# Nanobody variants against the 4'-phosphopantetheinyl transferase Npt

The target is the bacterial 4'-phosphopantetheinyl transferase Npt.

Target sequence: MSPTAASNGGMASAPEESTSGPSGNSALARALAALLPSGAVVVSATEDVAGALRPGEGDSLARAVPSRVAEFTTGRSCAHHALELMGVPTATIGRGGRGEPLWPGGVVGSITHCEGLRAAAVARAGDVASLGIDAEPHLPLPEGVVDLTLTPPERRRLAELHRTVPDVAWGRVVFSLKEAVYKLWYPLRHEWLGFEEVDTVVNPDGTFAVALPRPLGVGDQRVMTVHGRWAVTGGFVLTAAALDCAKQPRL

Starting nanobody, numbered sequentially along the chain: EVQLVESGGGVVQPGGSLRLSCAASGFTISDYDMYWYRQAAGIERELIASIYRSGETSYVDSVKGRFTISRDNSENTMYLQMNSLRAEDTGLYYCASFQYDYDGSGSRYELYWGQGTLVTVSS

Structure prediction before any mutation:
């Protein structure tokens, strides 16, 4: 379902039905999917659902506050709906040693949440070696966080962007894309990637590139730069990065 | 429970030295990036020194060459050695840790602060 049309040509829009639960057809799900390779499936929700976690998925929640339980459960519900839309048989999404989702065989994916939004993206591992998504409120970063997330060269570049495009919270965009890149990075490297260890170029056209401190191995290729896309819509910053599979040698 | 406790502040003459300590509990400091911030009257907190989990350090220009951040992993304590102190170094000094949780449904940052220790540089 389209968002309320922005056309000013006098077209009367029917009231849009609310799509508060997990849906692949919401405006935010479509916006996030547009940032990813074709074939990726995105589901989002703007309200938490009473959970139907798969067996074992809730083990880490025994001491969590209700809001944490709700956001975790809704994110996993989005993930399961995305897998269903992609035609993947029902399976538990496990948790790795750092809490990362352990997707079913043949799947890569990423889960994100912030106030007012939960989302999951999935893709076939044969097409995408890894991916990451992030959603943030479109607001400036809190005091003290800017210095932790932005290197001096990045700060200089963002100051220029701010002068020419002042309506975008550029610090938040860079924070968000570094989160997305980390989610792409971790399943392949199983190690920390600090905010200071990367160098980011973000462009007004909705693209970004992140230079890595150490390569990602994809087949025989060594990847030193991750590319992605960003958007601001509906009061959110949305970021996504994906890494295509390298061709396998036929020997 | 994560706790950060600063100590070592005091009154010192210009050109003098102080060593600040940040005792950490509830986590292992070598697993995280650690920071010193300062806040002068009427100014927002500013980051002045960092020590990353790799052991690499970073400083803002105004303290570079005068301040040294370090840590003692066996004592789970971070330090700031401050030499050649100037009047403009007067302020409340905080240690901080940026702890990043990858929890499978999204990422969150959490920035933990100590309560601060006061440094006064006066002639």
């Amino acid at each position: 379902m389209s968002p309320t049309a922005a056309s000013n040509g006098g077209m009367a829009s029917a009231p849009e039905e609310s799509t508060s639960g997990p849906s692949g057809n919401s405006a935010l799900a479509r916006a996030l999917a547009a940032l990813l390779p074709s074939g990726a499936v995105v589901v989002s929700a703007t309200e938490d659902v009473a959970g139907a976690l798969r067996p074992g998925e809730g083990d880490s929640l025994a001491r969590a506050v209700p809001s944490r339980v709700a956001e975790f459960t809704t994110g996993r519900s989005c993930a399961h709906h995305a897998l269903e839309l992609m035609g993947v048989p029902t399976a538990t999404i496990g948790r790795g040693g750092r809490g990362e989702p352990l997707w079913p065989g043949g799947v890569v994916g990423s889960i994100t949440h912030c106030e007012g939004l939960r989302a999951a993206a999935v893709a076939r591992a044969g097409d995408v070696a890894s991916l990451g998504i992030d959603a943030e409120p479109h607001l400036p970063l809190p005091e003290g966080v800017v210095d932790l997330t932005l290197t001096p060269p990045e700060r200089r570049r963002l100051a220029e962007l701010h002068r020419t495009v002042p309506d975008v919270a550029w610090g938040r965009v860079v924070f968000s894309l570094k989160e997305a890149v980390y989610k792409l990075w971790y399943p392949l490297r199983h190690e920390w990637l600090g905010f200071e260890e990367v160098d980011t170029v973000v462009n007004p056209d909705g693209t970004f590139a992140v230079a890595l401190p150490r390569p990602l191995g994809v087949g025989d290729q060594r990847v030193m730069t991750v590319h992605g896309r960003w958007a601001v819509t509906g009061g959110f910053v949305l970021t996504a990065a994906a890494l295509d599979c390298a061709k396998q040698p036929r020997l | 429970e994560v706790q950060l406790v600063e100590s070592g502040g005091g009154v010192v003459q210009p050109g003098g030295s102080l060593r600040l300590s940040c005792a950490a509990s509830g986590f292992t400091i070598s697993d995280y990036d650690m920071y010193w911030y300062r806040q002068a009257a009427g100014i927002e907190r500013e980051l002045i020194a960092s020590i990353y989990r790799s052991g690499e350090t970073s400083y803002v220009d105004s303290v570079k060459g005068r301040f040294t951040i370090s840590r003692d992993n066996s004592e789970n304590t971070m330090y700031l050695q401050m030499n050649s102190l100037r009047a403009e170094d007067t302020g409340l000094y905080y240690c901080a840790s940026f702890q990043y949780d990858y929890d499978g449904s999204g990422s969150r940052y959490e920035l933990y602060w100590g309560q601060g220790t006061l440094v006064t540089v006066s002639s």

All structures and outcomes here are computed predictions, untested by experiment.

## G104T

Binder G104, in CDR3, makes a backbone-to-backbone hydrogen bond with target G99. The predicted effect of threonine here is positive, and this mutant becomes the working design.

T104 has no consistent partner in this model. Elsewhere, binder F98 reaches target V145 and binder D103 forms a salt bridge with target R95, so the benefit may be indirect.

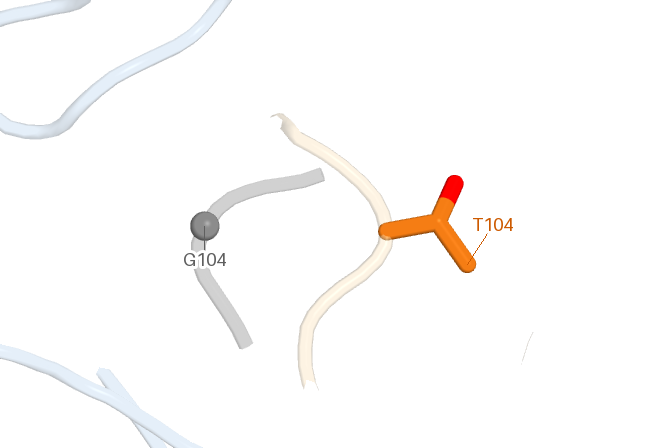
G104T, with the old binder overlaid on the new pose, the old residue gray and the new orange; target residues, blue in close-ups, are too distant to appear. Throughout, dashed lines are the polar contacts of just the one model drawn; some don't hold up in repeat predictions, and the text doesn't count them.

## Y109V

Binder Y109, in CDR3, rests against target P142, V145 and F175. Valine is predicted to diminish binding, so the working design keeps tyrosine.

V109 touches only target F175. The short, branched side chain probably cannot cover this nonpolar patch as an aromatic ring does.

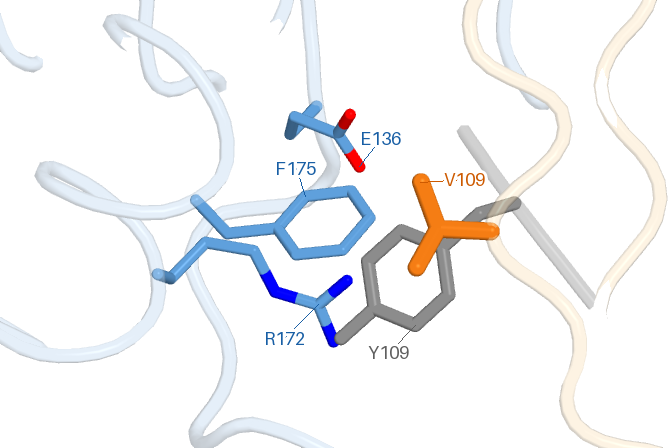
Y109V in overlay, with target E136, R172 and F175.

## S105Y

This mutant puts tyrosine in place of CDR3 residue S105, which lies against target H113. The replacement is predicted to destabilize the complex and is dropped.

The mutant's pose is too uncertain to assign contacts. One possibility is that a large ring does not fit where serine sits.

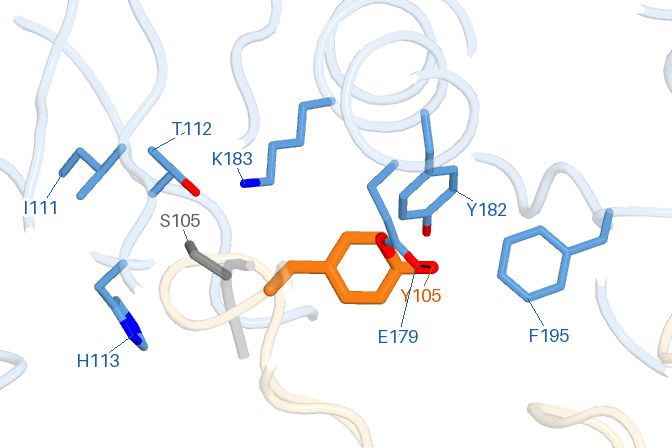
S105Y among target residues including H113, E179, Y182 and K183.

## F98M

In CDR3, F98 meets a hydrophobic surface formed by target V145, L148 and F195. With methionine, the predicted effect is negative, and phenylalanine stays.

M98 still touches target L148 and F195 but loses V145, and binder R108 loses its salt bridge to target E71. A flexible chain likely fills this surface less well than a flat, rigid ring.

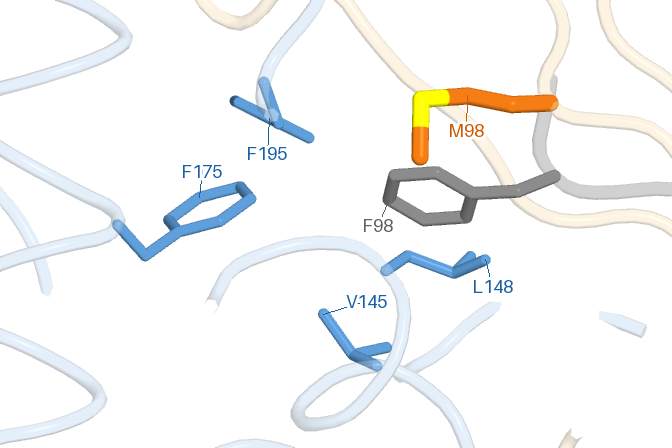
F98M with target V145, L148, F175 and F195.

## E56R and Y100H

Binder E56, in CDR2, has no lasting contact with the target, while Y100, in CDR3, leans on target E179 and W192. Together, arginine at 56 and histidine at 100 are predicted to boost binding, and both enter the working design.

R56 forms a salt bridge with target E196. H100 keeps the tyrosine's partners, adds target Y182 and hydrogen-bonds to E179. A positive charge and a compact hydrogen-bond donor both plausibly suit these acidic neighbours, but the pair is tested together, so neither can be credited alone.

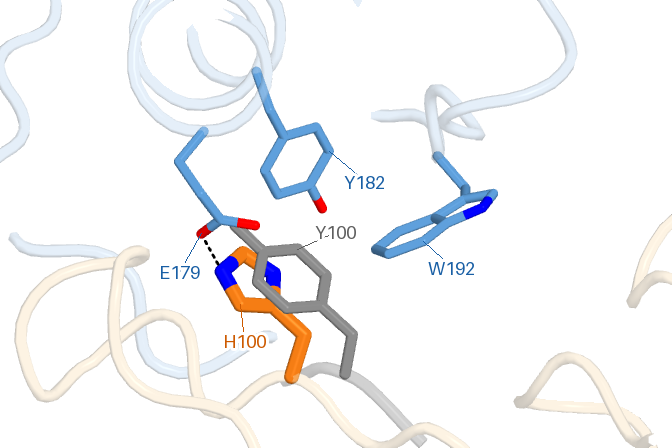
Y100H with target E179, Y182 and W192.

## Y52N

The ring of binder Y52, in CDR2, lies against target E196. Asparagine is predicted to destabilize the complex severely, leaving the working design unchanged.

No reliable pose emerges, so the new contacts are unknown. The broad face of tyrosine may provide support that a small amide cannot.

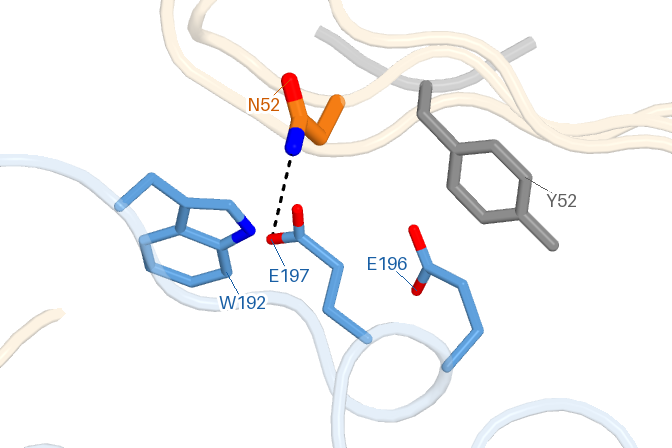
Y52N with target W192, E196 and E197.

## F98Y

Binder F98 now touches target L148, F175 and F195, and tyrosine adds a hydroxyl to its ring. This is predicted to diminish binding and is not carried forward.

Y98 has the same partners, so the contacts do not explain the result. Burying a polar group among hydrophobic residues may carry a cost.

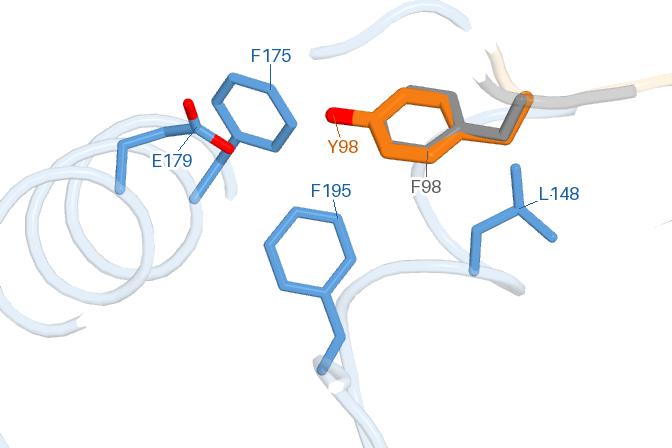
F98Y with target L148, F175, E179 and F195.

## Y35L and R108A

Binder Y35, in CDR1, contacts target L148. Binder R108, in CDR3, forms a salt bridge with target E71 while lying near the similarly charged target R68. The predicted effect of leucine at 35 with alanine at 108 is strongly negative, and neither is kept.

L35 still meets L148, but binder L111 loses its contact there. A108 touches target E179 and cannot form the salt bridge. Lost charge pairing and looser packing could both contribute, and this mutant does not separate them.

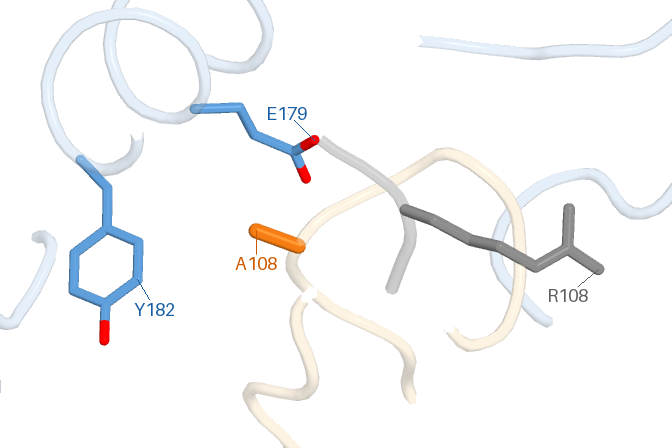
R108A in overlay, with target E179 and Y182.

## H100I and G106S

Within CDR3, H100 hydrogen-bonds to target E179 and contacts Y182 and W192, while binder G106 only grazes target D134, E179 and K183. Isoleucine at 100 with serine at 106 is predicted to destabilize the complex, so the working design stands.

I100 trades the histidine's partners for target F195, and S106 settles against target H113. Losing the hydrogen bond to E179 is a plausible cause, although replacing glycine may also constrain the loop.

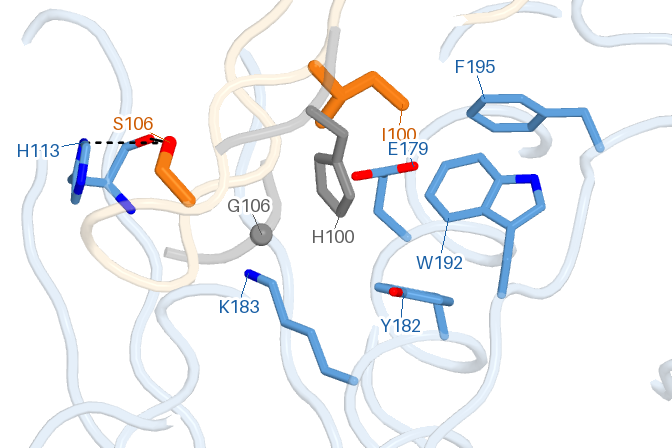
H100I and G106S with target H113, E179, Y182, K183, W192 and F195.

## L111M

Near the end of CDR3, L111 sits against target G144 and L148. Methionine is predicted to stabilize the complex and joins the working design.

M111 touches only L148 in this model, and binder T104 gains contact with target F72. These changes offer no clear explanation, though an unbranched chain may adapt better to the surface around L148.

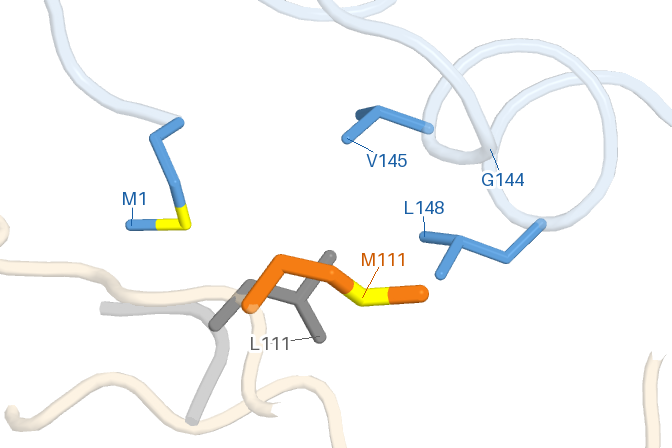
L111M with target residues including G144, V145 and L148.

## Y109I

Binder Y109 now hydrogen-bonds to target E136 and rests on target F175. Isoleucine is predicted to diminish binding sharply, and tyrosine remains.

I109 touches target V145 and F175, but its side chain cannot hydrogen-bond. Taken with the valine mutant, this suggests that hydrophobicity alone is insufficient and that tyrosine's ring, reach or hydroxyl matters.

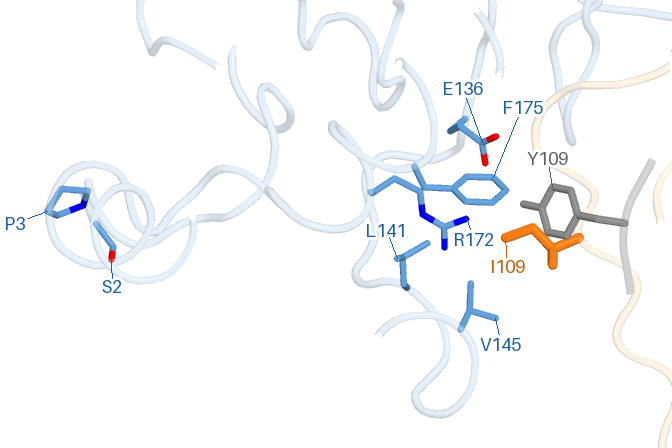
Y109I with target residues including E136, V145, R172 and F175.

## Y35S

Binder Y35, which contacts target L148, is now replaced on its own by serine. The predicted effect is negative, and the mutant is set aside.

S35 scarcely reaches L148. Framework residues R45 and L47 also lose their backbone hydrogen bonds to target E143 and D147, respectively. A bulky residue at 35 probably helps seat this face of the nanobody.

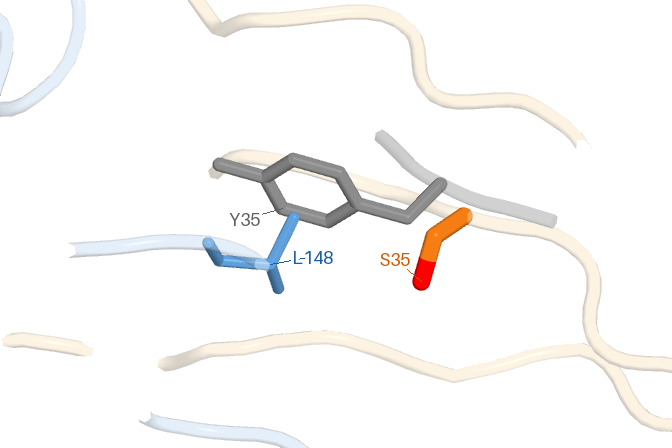
Y35S beside target L148.

## T104G

In the working design, T104 now contacts target F72, R76 and R95 and shares a backbone hydrogen bond with target G99. Returning to glycine is predicted to boost binding, and the replacement is carried forward.

G104 only brushes target G99, E100, P101 and I111. Elsewhere, binder Y102 gains target W192, binder R108 gains target H113, and binder Y109 hydrogen-bonds to target R172. Glycine may let the loop settle differently. Because the opposite replacement is favored in the starting design, the preference at 104 appears to depend on the surrounding sequence.

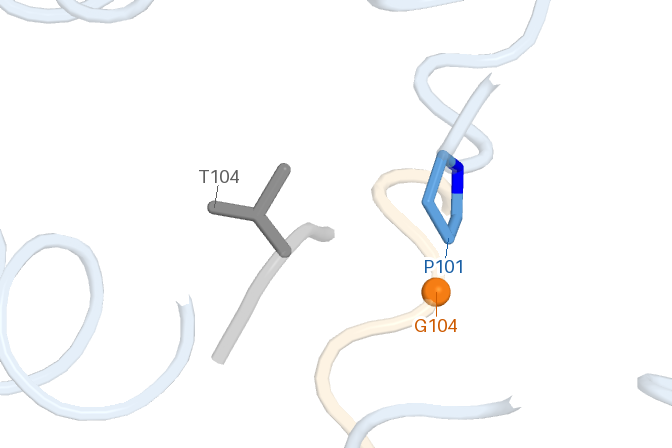
T104G in overlay, with target P101.

## Y52N with G104 and M111

Binder Y52 still rests on target E196, and asparagine is now tried with the altered CDR3. The predicted effect is strongly negative, so tyrosine is retained.

This time the model shows N52 making only marginal contact with E196. The agreement between backgrounds supports the idea that this position needs the ring's size.

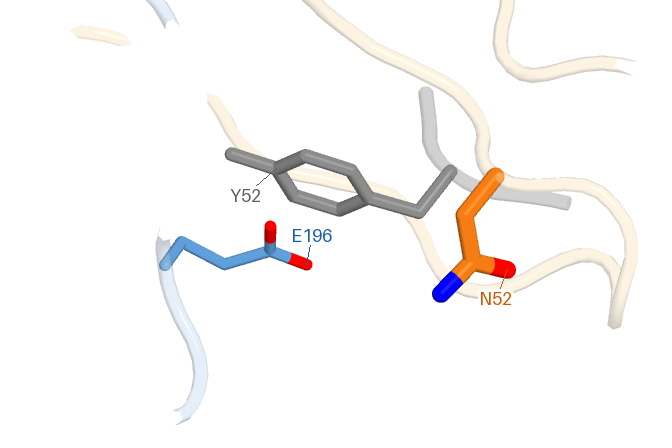
Y52N beside target E196.

## D33Y

Binder D33, in CDR1, holds a negative charge near target E196, and tyrosine removes that charge. The replacement is predicted to destabilize the complex greatly and is not adopted.

Y33 hydrogen-bonds to target W192, E196 and the backbone of F195. However, binder R45 and L47 lose their backbone hydrogen bonds to target E143 and D147. The larger residue may shift the nanobody, gaining local contacts at the expense of the overall fit.

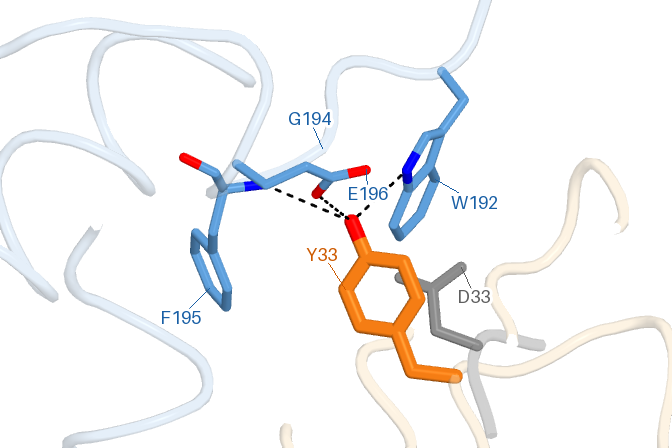
D33Y with target W192, G194, F195 and E196.

## S107K

In CDR3, S107 hydrogen-bonds to target D134. Lysine here is predicted to diminish binding, and serine stays.

K107 forms salt bridges with target D134 and E136, but binder S105 loses a hydrogen bond to target H113, and binder R108 no longer rests on that histidine. Accommodating the long chain may disturb the loop more than the charge pairing repays.

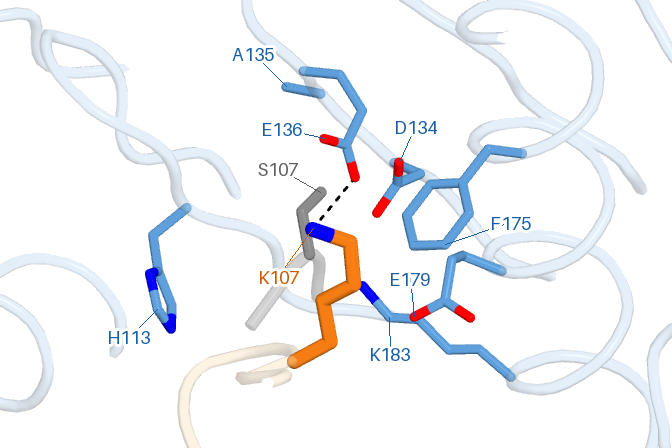
S107K in overlay, with target residues including H113, D134, E136 and E179.

## The final design

The best design carries E56R, Y100H and L111M, with glycine at 104 as at the start. Their combined predicted effect is strongly positive, and the interface is modelled with confidence.

Final sequence: EVQLVESGGGVVQPGGSLRLSCAASGFTISDYDMYWYRQAAGIERELIASIYRSGRTSYVDSVKGRFTISRDNSENTMYLQMNSLRAEDTGLYYCASFQHDYDGSGSRYEMYWGQGTLVTVSS

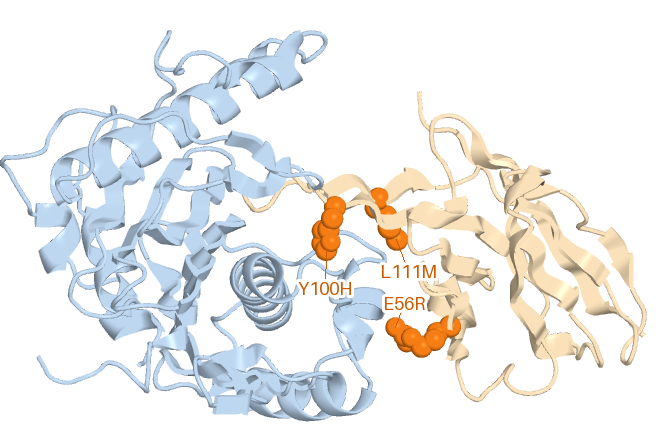
The whole final complex, with the target pale blue, the binder pale orange and side chains that differ from the start as orange spheres.

## What Npt wants from a binder

The predictions favor large side chains over the target's hydrophobic surface of V145, L148, F175 and F195. The binder supplies these with phenylalanine at 98, methionine at 111 and tyrosines at 35 and 109. Alongside them, framework residues Y37, R45 and L47 hold target G144, E143 and D147, respectively.

Near target E196 and E197, the favored binder has tyrosine at 52 and arginine at 56, while histidine at 100 hydrogen-bonds to target E179. The evidence for R56 and H100 is joint. Binder R108 pairs with target E71, though its contribution is not isolated either. Small polar serines are preferred at binder positions 105 and 107, and the choice at 104 depends on context.

The predictions disfavor shrinking the binder's tyrosines at 35, 52 and 109, making 98 flexible or more polar, and placing bulky residues at 33, 105 or 107. A new hydrogen bond or salt bridge is best judged together with what the rest of the interface loses.